# Substitutions in an antibody Fv against an anti-sigma regulatory factor

The target is an anti-sigma regulatory factor (Ser/Thr protein kinase) from Nocardiopsaceae, possibly a single domain of it. The site spans several β-strands, adjoining loops and the C-terminal tail.

Target sequence: MPAAPSPSAFSPVRWEPRIYPGSLDQASRVRTDVRRDLAAFPDSVAADVALAASELFANAVEYTASSGENGEAVRALRLSAPDRLRLEVTDGGFTEARPAIPALTGTDWFTAERHRGLLMVSAIALDWGYFPVYEHPSLNLGLVVWAEFGLDPAQVPSGLDRFIHTR

Starting Fv: VH: EVQLVESGGGLVQPGRSLRLSCTTSGFEFSLYYMSWFRQAPGKGLEWVGFISTKKRGGTAEYAAFVKGRFTISRDDSRSIAYLQMTSLKPEDTAVYYCSRINPYYYRLPYWGQGTLVTVSS VL: DILMTQTPLSLSVTPGQPASISCKSSQSIVDYDNFPLLYWYLQKPGQSPQLLIYEASNLASGVPERFSGSGSGTDFTLKIRRVEAEDVGVYYCMQSLGGRYTFGQGTKVEIK

The two are predicted to dock like this:
């Protein structure tokens, strides 16, 4: 779980998590929404985050329970530090049972396609990782895959609310 | 834009039933929990209950005062949530509001105009 | 359900003086991200409730800086540094844990 923000001059900014149906036809919508949410940020940063979001979303849809009829994936964005944007995509890692959390790097007999998306993300992000999310110990909300992107603090829009609602 | 419009309120006698509707647009209804709140005249706000998404079982949870008298349901094909109220009492007189809930971030619900339910003989 | 207890229930304040309202929850109200799920709002006479503070200490957009919120765990406080005439109304705390919202009884703030 992320730590509470520092009491310093900087307060983290969070966008309302966006929920998407778990189908690949939503990938372009994911990119468009990142572009919209980051419209006031540098275009290169917005483009990198949008690309990473669509890749992590596609992975969630293709390789987890997110692609089921009632499947979904969730995209979260935060300005976690003056020089850092954090993207998170929560997949539906499991459907109805509380299963073991798999290692993200597993490559058994599954295709290499999931690794290619993560390799692309690792090439454009400063860092990435994963962790499970629970509403409480018996309710797994999914596996979060996150990526962080650097930006010049001087280019961060001024006057941002600490929480930004979806339209 | 996100819109939620409550309807179905009116004057009803104690012991009778009434169904409220919450008609929504501007968002993917099937992905959100739906919640009902109320405010009696001159009183504070009260949460009535919510209904989860079909992915989460489509189950409802209620505030303790409901005691089985109200039922929340949803029709995802029409993007409508319902509050079925039975065994109405004068203390159920209130403006009723619906709201959507993002299951990944709980916060203050959107407020519409609400619909007034008056329970009086 | 989580009980939310506000004190005082009524507050009469001279303009320009500070005001403080306490809200206590019957149990911890922290989400899985470790953020307090505690909100303050004001219902002015004849108006719908408006959000003042979210997650215990964050000012909502457009809310004057004379308002502040603090607290953690089960004990939370709303403060108005210098009360103005437009601050009259009923203040409520609310918690949202698990989507099972509960509200404090309200604190009526009046100018004397």

Binder residues are prefixed HC (heavy chain) or LC (light chain), and unprefixed residues belong to the target. Numbering is sequential along each chain and follows no antibody scheme. All structures and binding outcomes here are computational estimates, and none has been measured. Each mutant is made from, and compared with, the baseline, the best design up to that point.

## CDR-H1, CDR-H3 and the strands

The first mutant changes HC Leu31, which rests on Ile19, Tyr20 and Pro21, to Ile, and LC Asp33, which has no steady contact, to Trp. The pair is likely a large setback for binding. The mutant cannot be placed reliably on the target, so contacts offer no explanation.

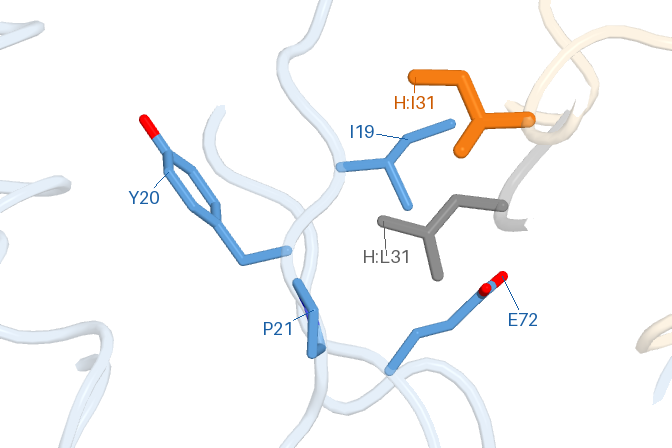
HC Leu31 to Ile near Ile19, Tyr20 and Pro21, with the old side chain gray, the new one orange and target residues blue. These views use one predicted model apiece and draw its polar contacts as dashes; the text counts only contacts that most of the models share.

HC Leu31 to Lys alters the same contact, together with HC Arg56 to Tyr, where the arginine grazes Leu141. The model suggests lower affinity than before. The binding mode is uncertain, although a charged lysine may be a poor partner for Ile19 and Pro21.

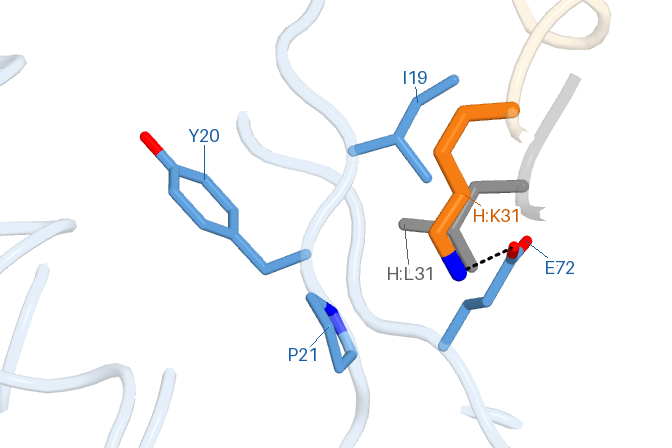
HC Leu31 to Lys beside Ile19, Tyr20 and Pro21.

HC Tyr104 lies against Pro17, Ile19 and Val74 and hydrogen-bonds to Glu72. Changing it to Lys, with LC Tyr32 to Phe at a position without a stable contact, is predicted to leave the Fv much less able to bind. No dependable pose emerges. Burying a charge among those nonpolar residues could be costly, even with Glu72 nearby.

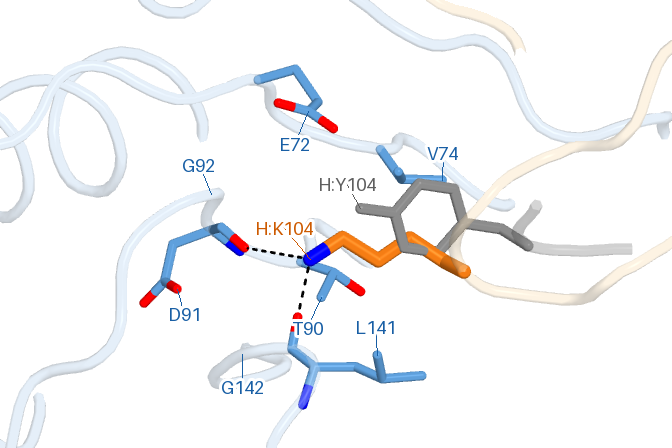
HC Tyr104 to Lys among Glu72, Val74 and Thr90.

## The C-terminal tail and the light chain

HC Arg107, which contacts Phe163 and hydrogen-bonds to His165, becomes Ile. LC Asp33 to Gln and LC Ala60 to Phe accompany it, replacing residues with no steady partner. We would expect stronger binding than the baseline's, and this mutant becomes the baseline.

In a shifted pose, HC Ile107 and LC Phe60 both pack against Phe163, the LC Phe60 backbone hydrogen-bonds to Arg162, and LC Gln33 meets Phe131. HC Asn102 loses its bonds to Glu16 and Pro17. Nonpolar cover for Phe163 plausibly helps, but the three substitutions cannot be credited separately.

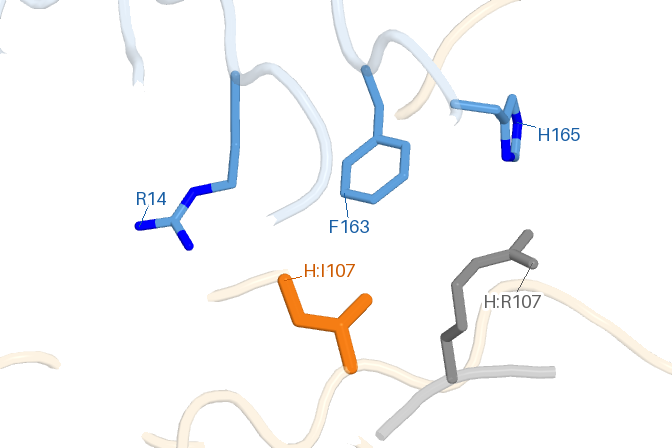
HC Arg107 to Ile with Arg14, Phe163 and His165.

## CDR-H2 and CDR-H3

The next mutant combines HC Arg56 to Asn, HC Tyr105 to Lys and HC Tyr110 to Ile. In the baseline, HC Arg56 brushes Leu139 and Leu141, while HC Tyr105 sits on Pro17, Val74 and Ala76 and hydrogen-bonds to Glu88. HC Tyr110 bonds to Glu16 and His165. The computed effect on binding is strongly unfavorable. The complex is too uncertain to show which substitution matters.

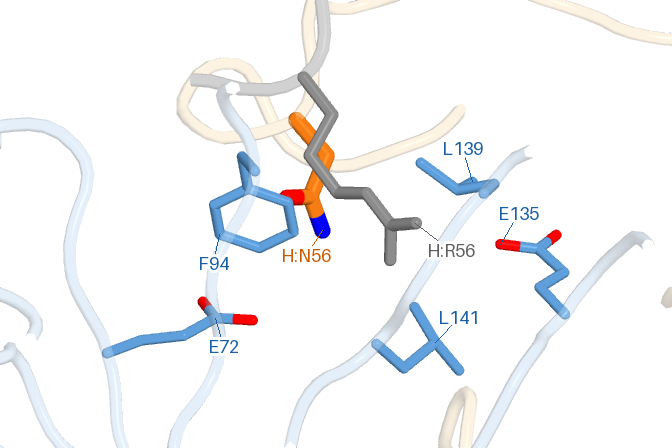
HC Arg56 to Asn, overlaid on the baseline pose near Leu139 and Leu141.

HC Lys55, which touches Asn70, becomes Arg, and HC Tyr110, the partner of Glu16 and His165, becomes Val. For binding, the pair is likely a wash, and the baseline stays. HC Arg55 reaches Pro21 and the backbone of Asn70 and Gly71, whereas HC Val110 loses contact. The pose shifts and HC Asn102 recovers its hydrogen bonds, so gains may offset losses.

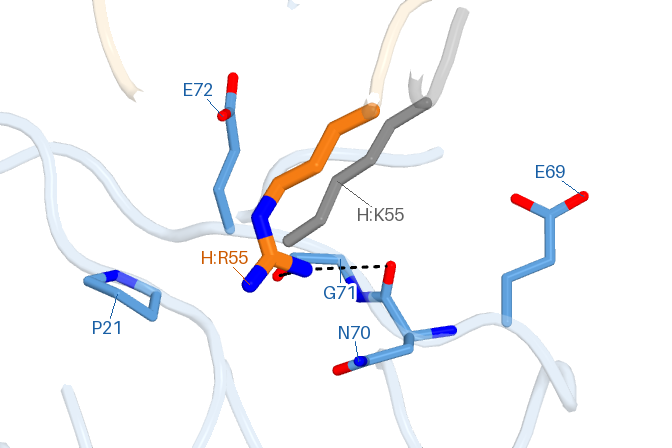
HC Lys55 to Arg beside Pro21, Asn70 and Gly71.

HC Tyr33 to Ile, HC Tyr104 to Ser and LC Tyr32 to Phe are made together. HC Tyr33 has no steady contact, HC Tyr104 engages Glu72, Val74, Thr90 and Leu141, and LC Tyr32 touches Val133. The model puts affinity about where it was, and the substitutions are not kept.

HC Ser104 retains Val74 and Thr90, HC Ile33 finds Leu139, LC Phe32 meets Phe131, and HC Thr53 now bonds to Glu72. The ring at HC 104 thus seems dispensable when neighbors compensate. Tolerance of LC Phe32 here also points to HC Lys104 as the earlier liability.

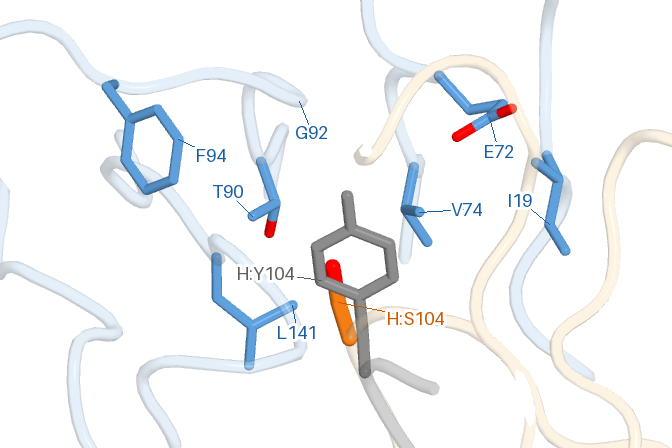
HC Tyr104 to Ser near Glu72, Val74 and Thr90.

## CDR-H1 and the light-chain loops

HC Leu31, still on Ile19, Tyr20 and Pro21, becomes Trp, as does LC Asn58, which only skims Pro12. This variant is predicted to be far less able to bind. Its position on the target is unresolved, and either indole may be too bulky.

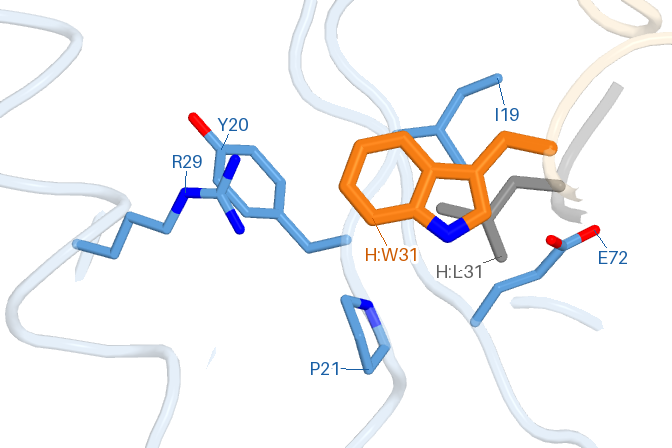
HC Leu31 to Trp with Ile19, Tyr20 and Pro21.

LC Tyr32 to Arg alters a contact with Val133, and LC Phe60 to Leu alters those with Arg162 and Phe163. We would expect binding to be much weaker than the baseline's. LC Arg32 still reaches Val133, but LC Leu60 disengages and the pose moves. A flat ring may suit Phe163 better than a branched chain, though the arginine could also contribute.

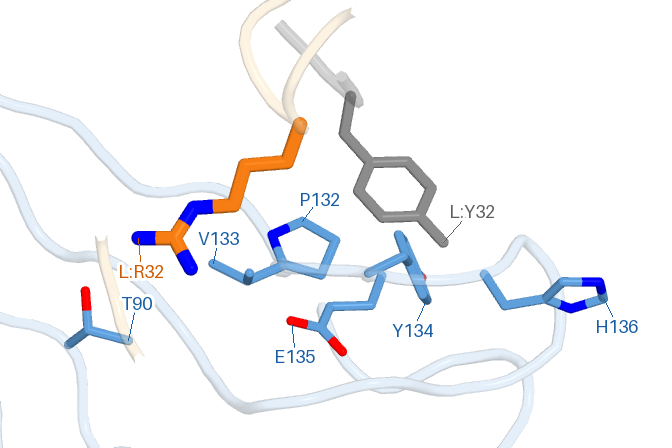
LC Tyr32 to Arg near Val133, Tyr134 and Glu135.

LC Phe60, against Arg162 and Phe163, next becomes Glu, while HC Arg56, at the fringe of Leu139 and Leu141, becomes Ser. The predicted effect on binding is highly unfavorable. In an altered pose, LC Glu60 only grazes His165 and HC Ser56 only grazes Phe94. Removing the ring again coincides with loss of the Phe163 contact, which is a plausible cause.

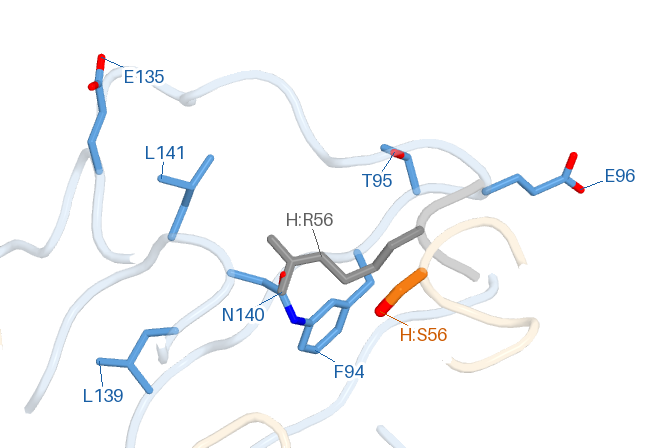
HC Arg56 to Ser near Phe94, Leu139 and Leu141.

## The heavy-chain loops and the charged strand residues

HC Arg56 to Ser is now combined with HC Tyr33 to Leu, at a position with no regular partner, and HC Arg100 to Leu, where the arginine forms a salt bridge with Glu16. The combination is likely a major setback for binding. No trustworthy complex is obtained, but leucine cannot pair with Glu16, which may account for part of the loss.

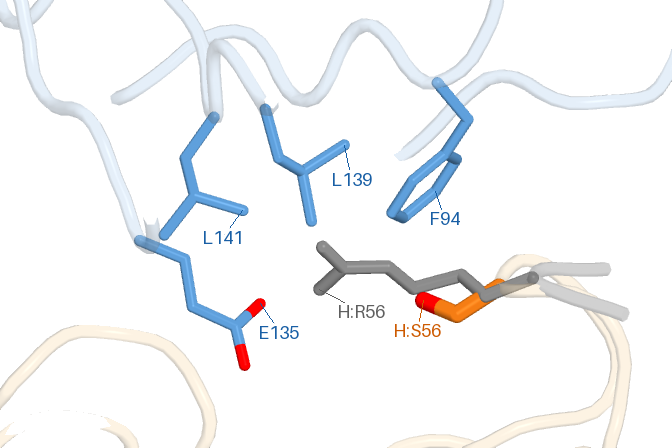
HC Arg56 to Ser, superimposed on the baseline pose beside Leu139 and Leu141.

HC Arg56 to Tyr, beside Leu139 and Leu141, is paired with HC Tyr104 to His, where the tyrosine contacts Glu72, Val74, Thr90 and Leu141. The model suggests far lower affinity and gives no settled pose. Because serine at HC 104 was tolerated, losing that tyrosine is an incomplete explanation. Every mutant lacking HC Arg56 has fared worse, though each carries other substitutions.

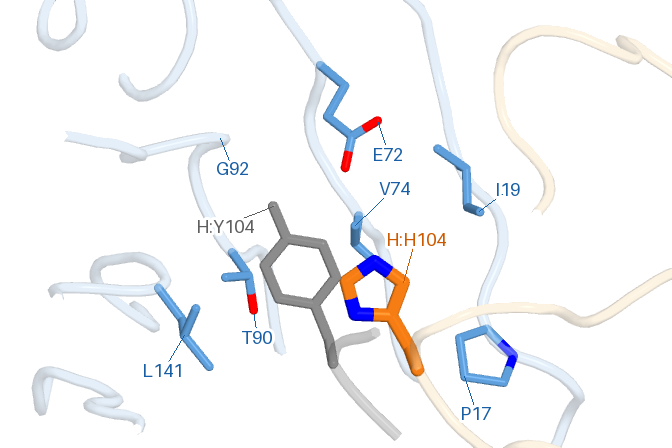
HC Tyr104 to His among Glu72, Val74, Thr90 and Leu141.

HC Tyr105, which lies on Pro17, Val74 and Ala76 and bonds to Glu88, becomes Arg. HC Pro109, which packs against Phe163 and His165, becomes Ala. The variant is predicted to be less able to bind. HC Arg105 forms a salt bridge with Glu88 but sits close to Arg14 and Arg78, and HC Ala109 scarcely reaches Phe163. Repulsion and lost packing probably outweigh the new ion pair.

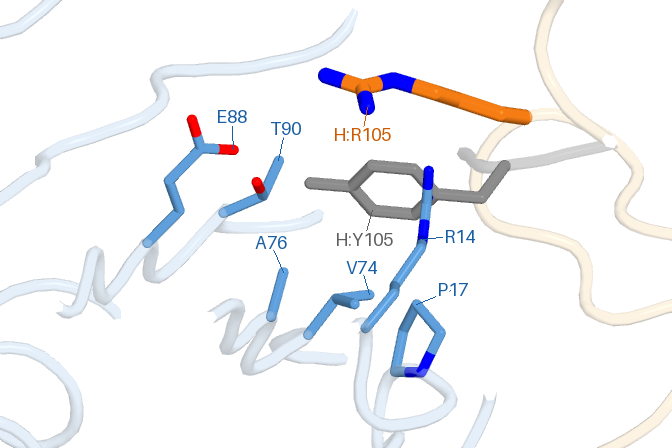
HC Tyr105 to Arg near Arg14, Pro17 and Glu88.

HC Tyr105, with the same partners, now becomes Asp, and LC Phe60, on Arg162 and Phe163, becomes His. We would expect stronger binding than the baseline's, and both substitutions are carried forward.

HC Asp105 forms a salt bridge with Arg14 and touches Pro17, LC His60 keeps the phenylalanine's contacts, and HC Asn102 regains its bonds to Glu16 and Pro17. Although the aspartate is not tested alone, a preference for negative charge near Arg14 would also fit the losses with Lys and Arg at this position.

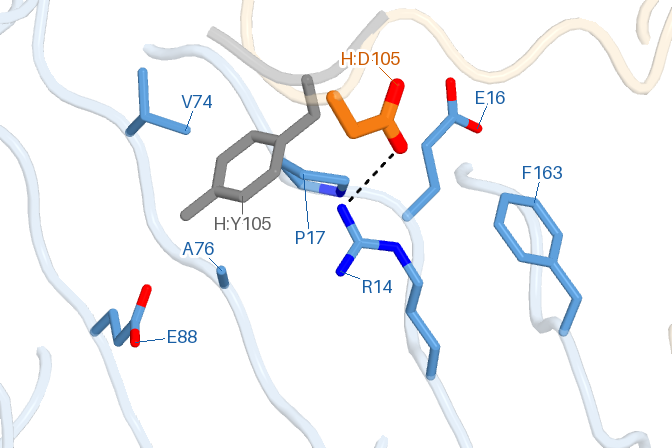
HC Tyr105 to Asp with Arg14, Pro17 and Glu88.

HC Ser52, which has no steady contact, becomes Arg, and LC His60, against Arg162 and Phe163, returns to Phe. The computed effect on binding is favorable, and the mutant becomes the baseline. HC Arg52 forms a salt bridge with Glu135 and lies along Leu139, while HC Tyr33 gains a hydrogen bond to Glu135. Contacts at LC 60 are unchanged, so the arginine is the likelier source of the gain.

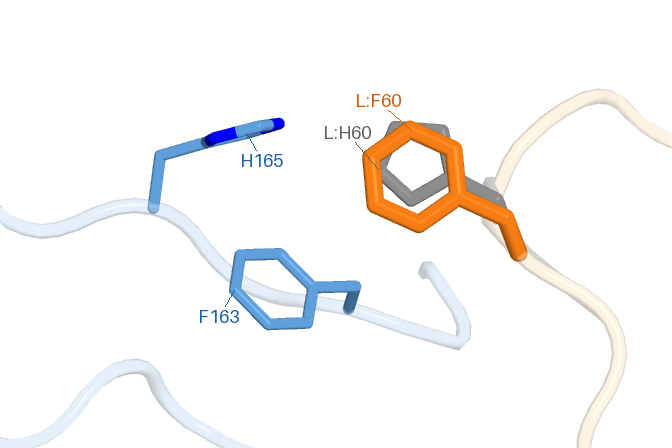
LC His60 to Phe beside Phe163 and His165.

## The complete interface

This last mutant is the best overall, with a confidently modelled interface and much stronger predicted binding than the starting Fv. It carries HC Ser52 to Arg, HC Tyr105 to Asp, HC Arg107 to Ile, LC Asp33 to Gln and LC Ala60 to Phe.

Final Fv: VH: EVQLVESGGGLVQPGRSLRLSCTTSGFEFSLYYMSWFRQAPGKGLEWVGFIRTKKRGGTAEYAAFVKGRFTISRDDSRSIAYLQMTSLKPEDTAVYYCSRINPYDYILPYWGQGTLVTVSS VL: DILMTQTPLSLSVTPGQPASISCKSSQSIVDYQNFPLLYWYLQKPGQSPQLLIYEASNLFSGVPERFSGSGSGTDFTLKIRRVEAEDVGVYYCMQSLGGRYTFGQGTKVEIK

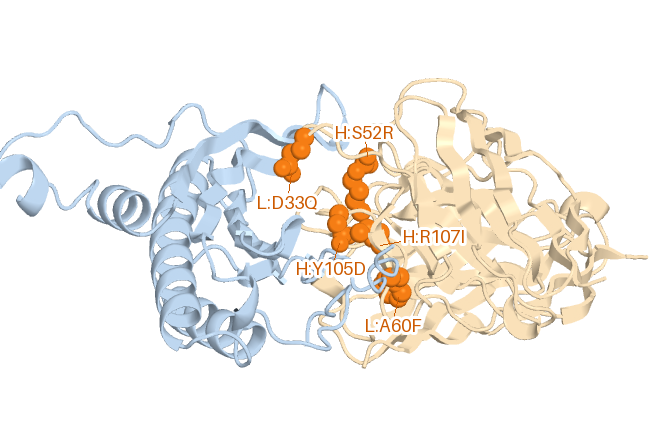
The final complex, with the target pale blue, the binder pale orange and side chains that differ from the start as orange spheres.

The predictions favor nonpolar cover for Phe163, supplied by HC Ile107, and a ring at LC 60, either Phe or His. On the strands they favor complementary charge: HC Asp105 and LC Glu55 against Arg14, HC Arg100 against Glu16, HC Arg52 against Glu135, and HC Arg56 against Glu72, a pairing present in the final complex. HC Leu31 and HC Tyr104 cover Ile19, although HC 104 tolerates Ser alongside other changes.

They disfavor positive charge at HC 104 or HC 105, Leu or Glu at LC 60, and the replacements tried for HC Leu31, HC Arg56 and HC Arg100. Because every mutant combines substitutions, each preference remains an inference.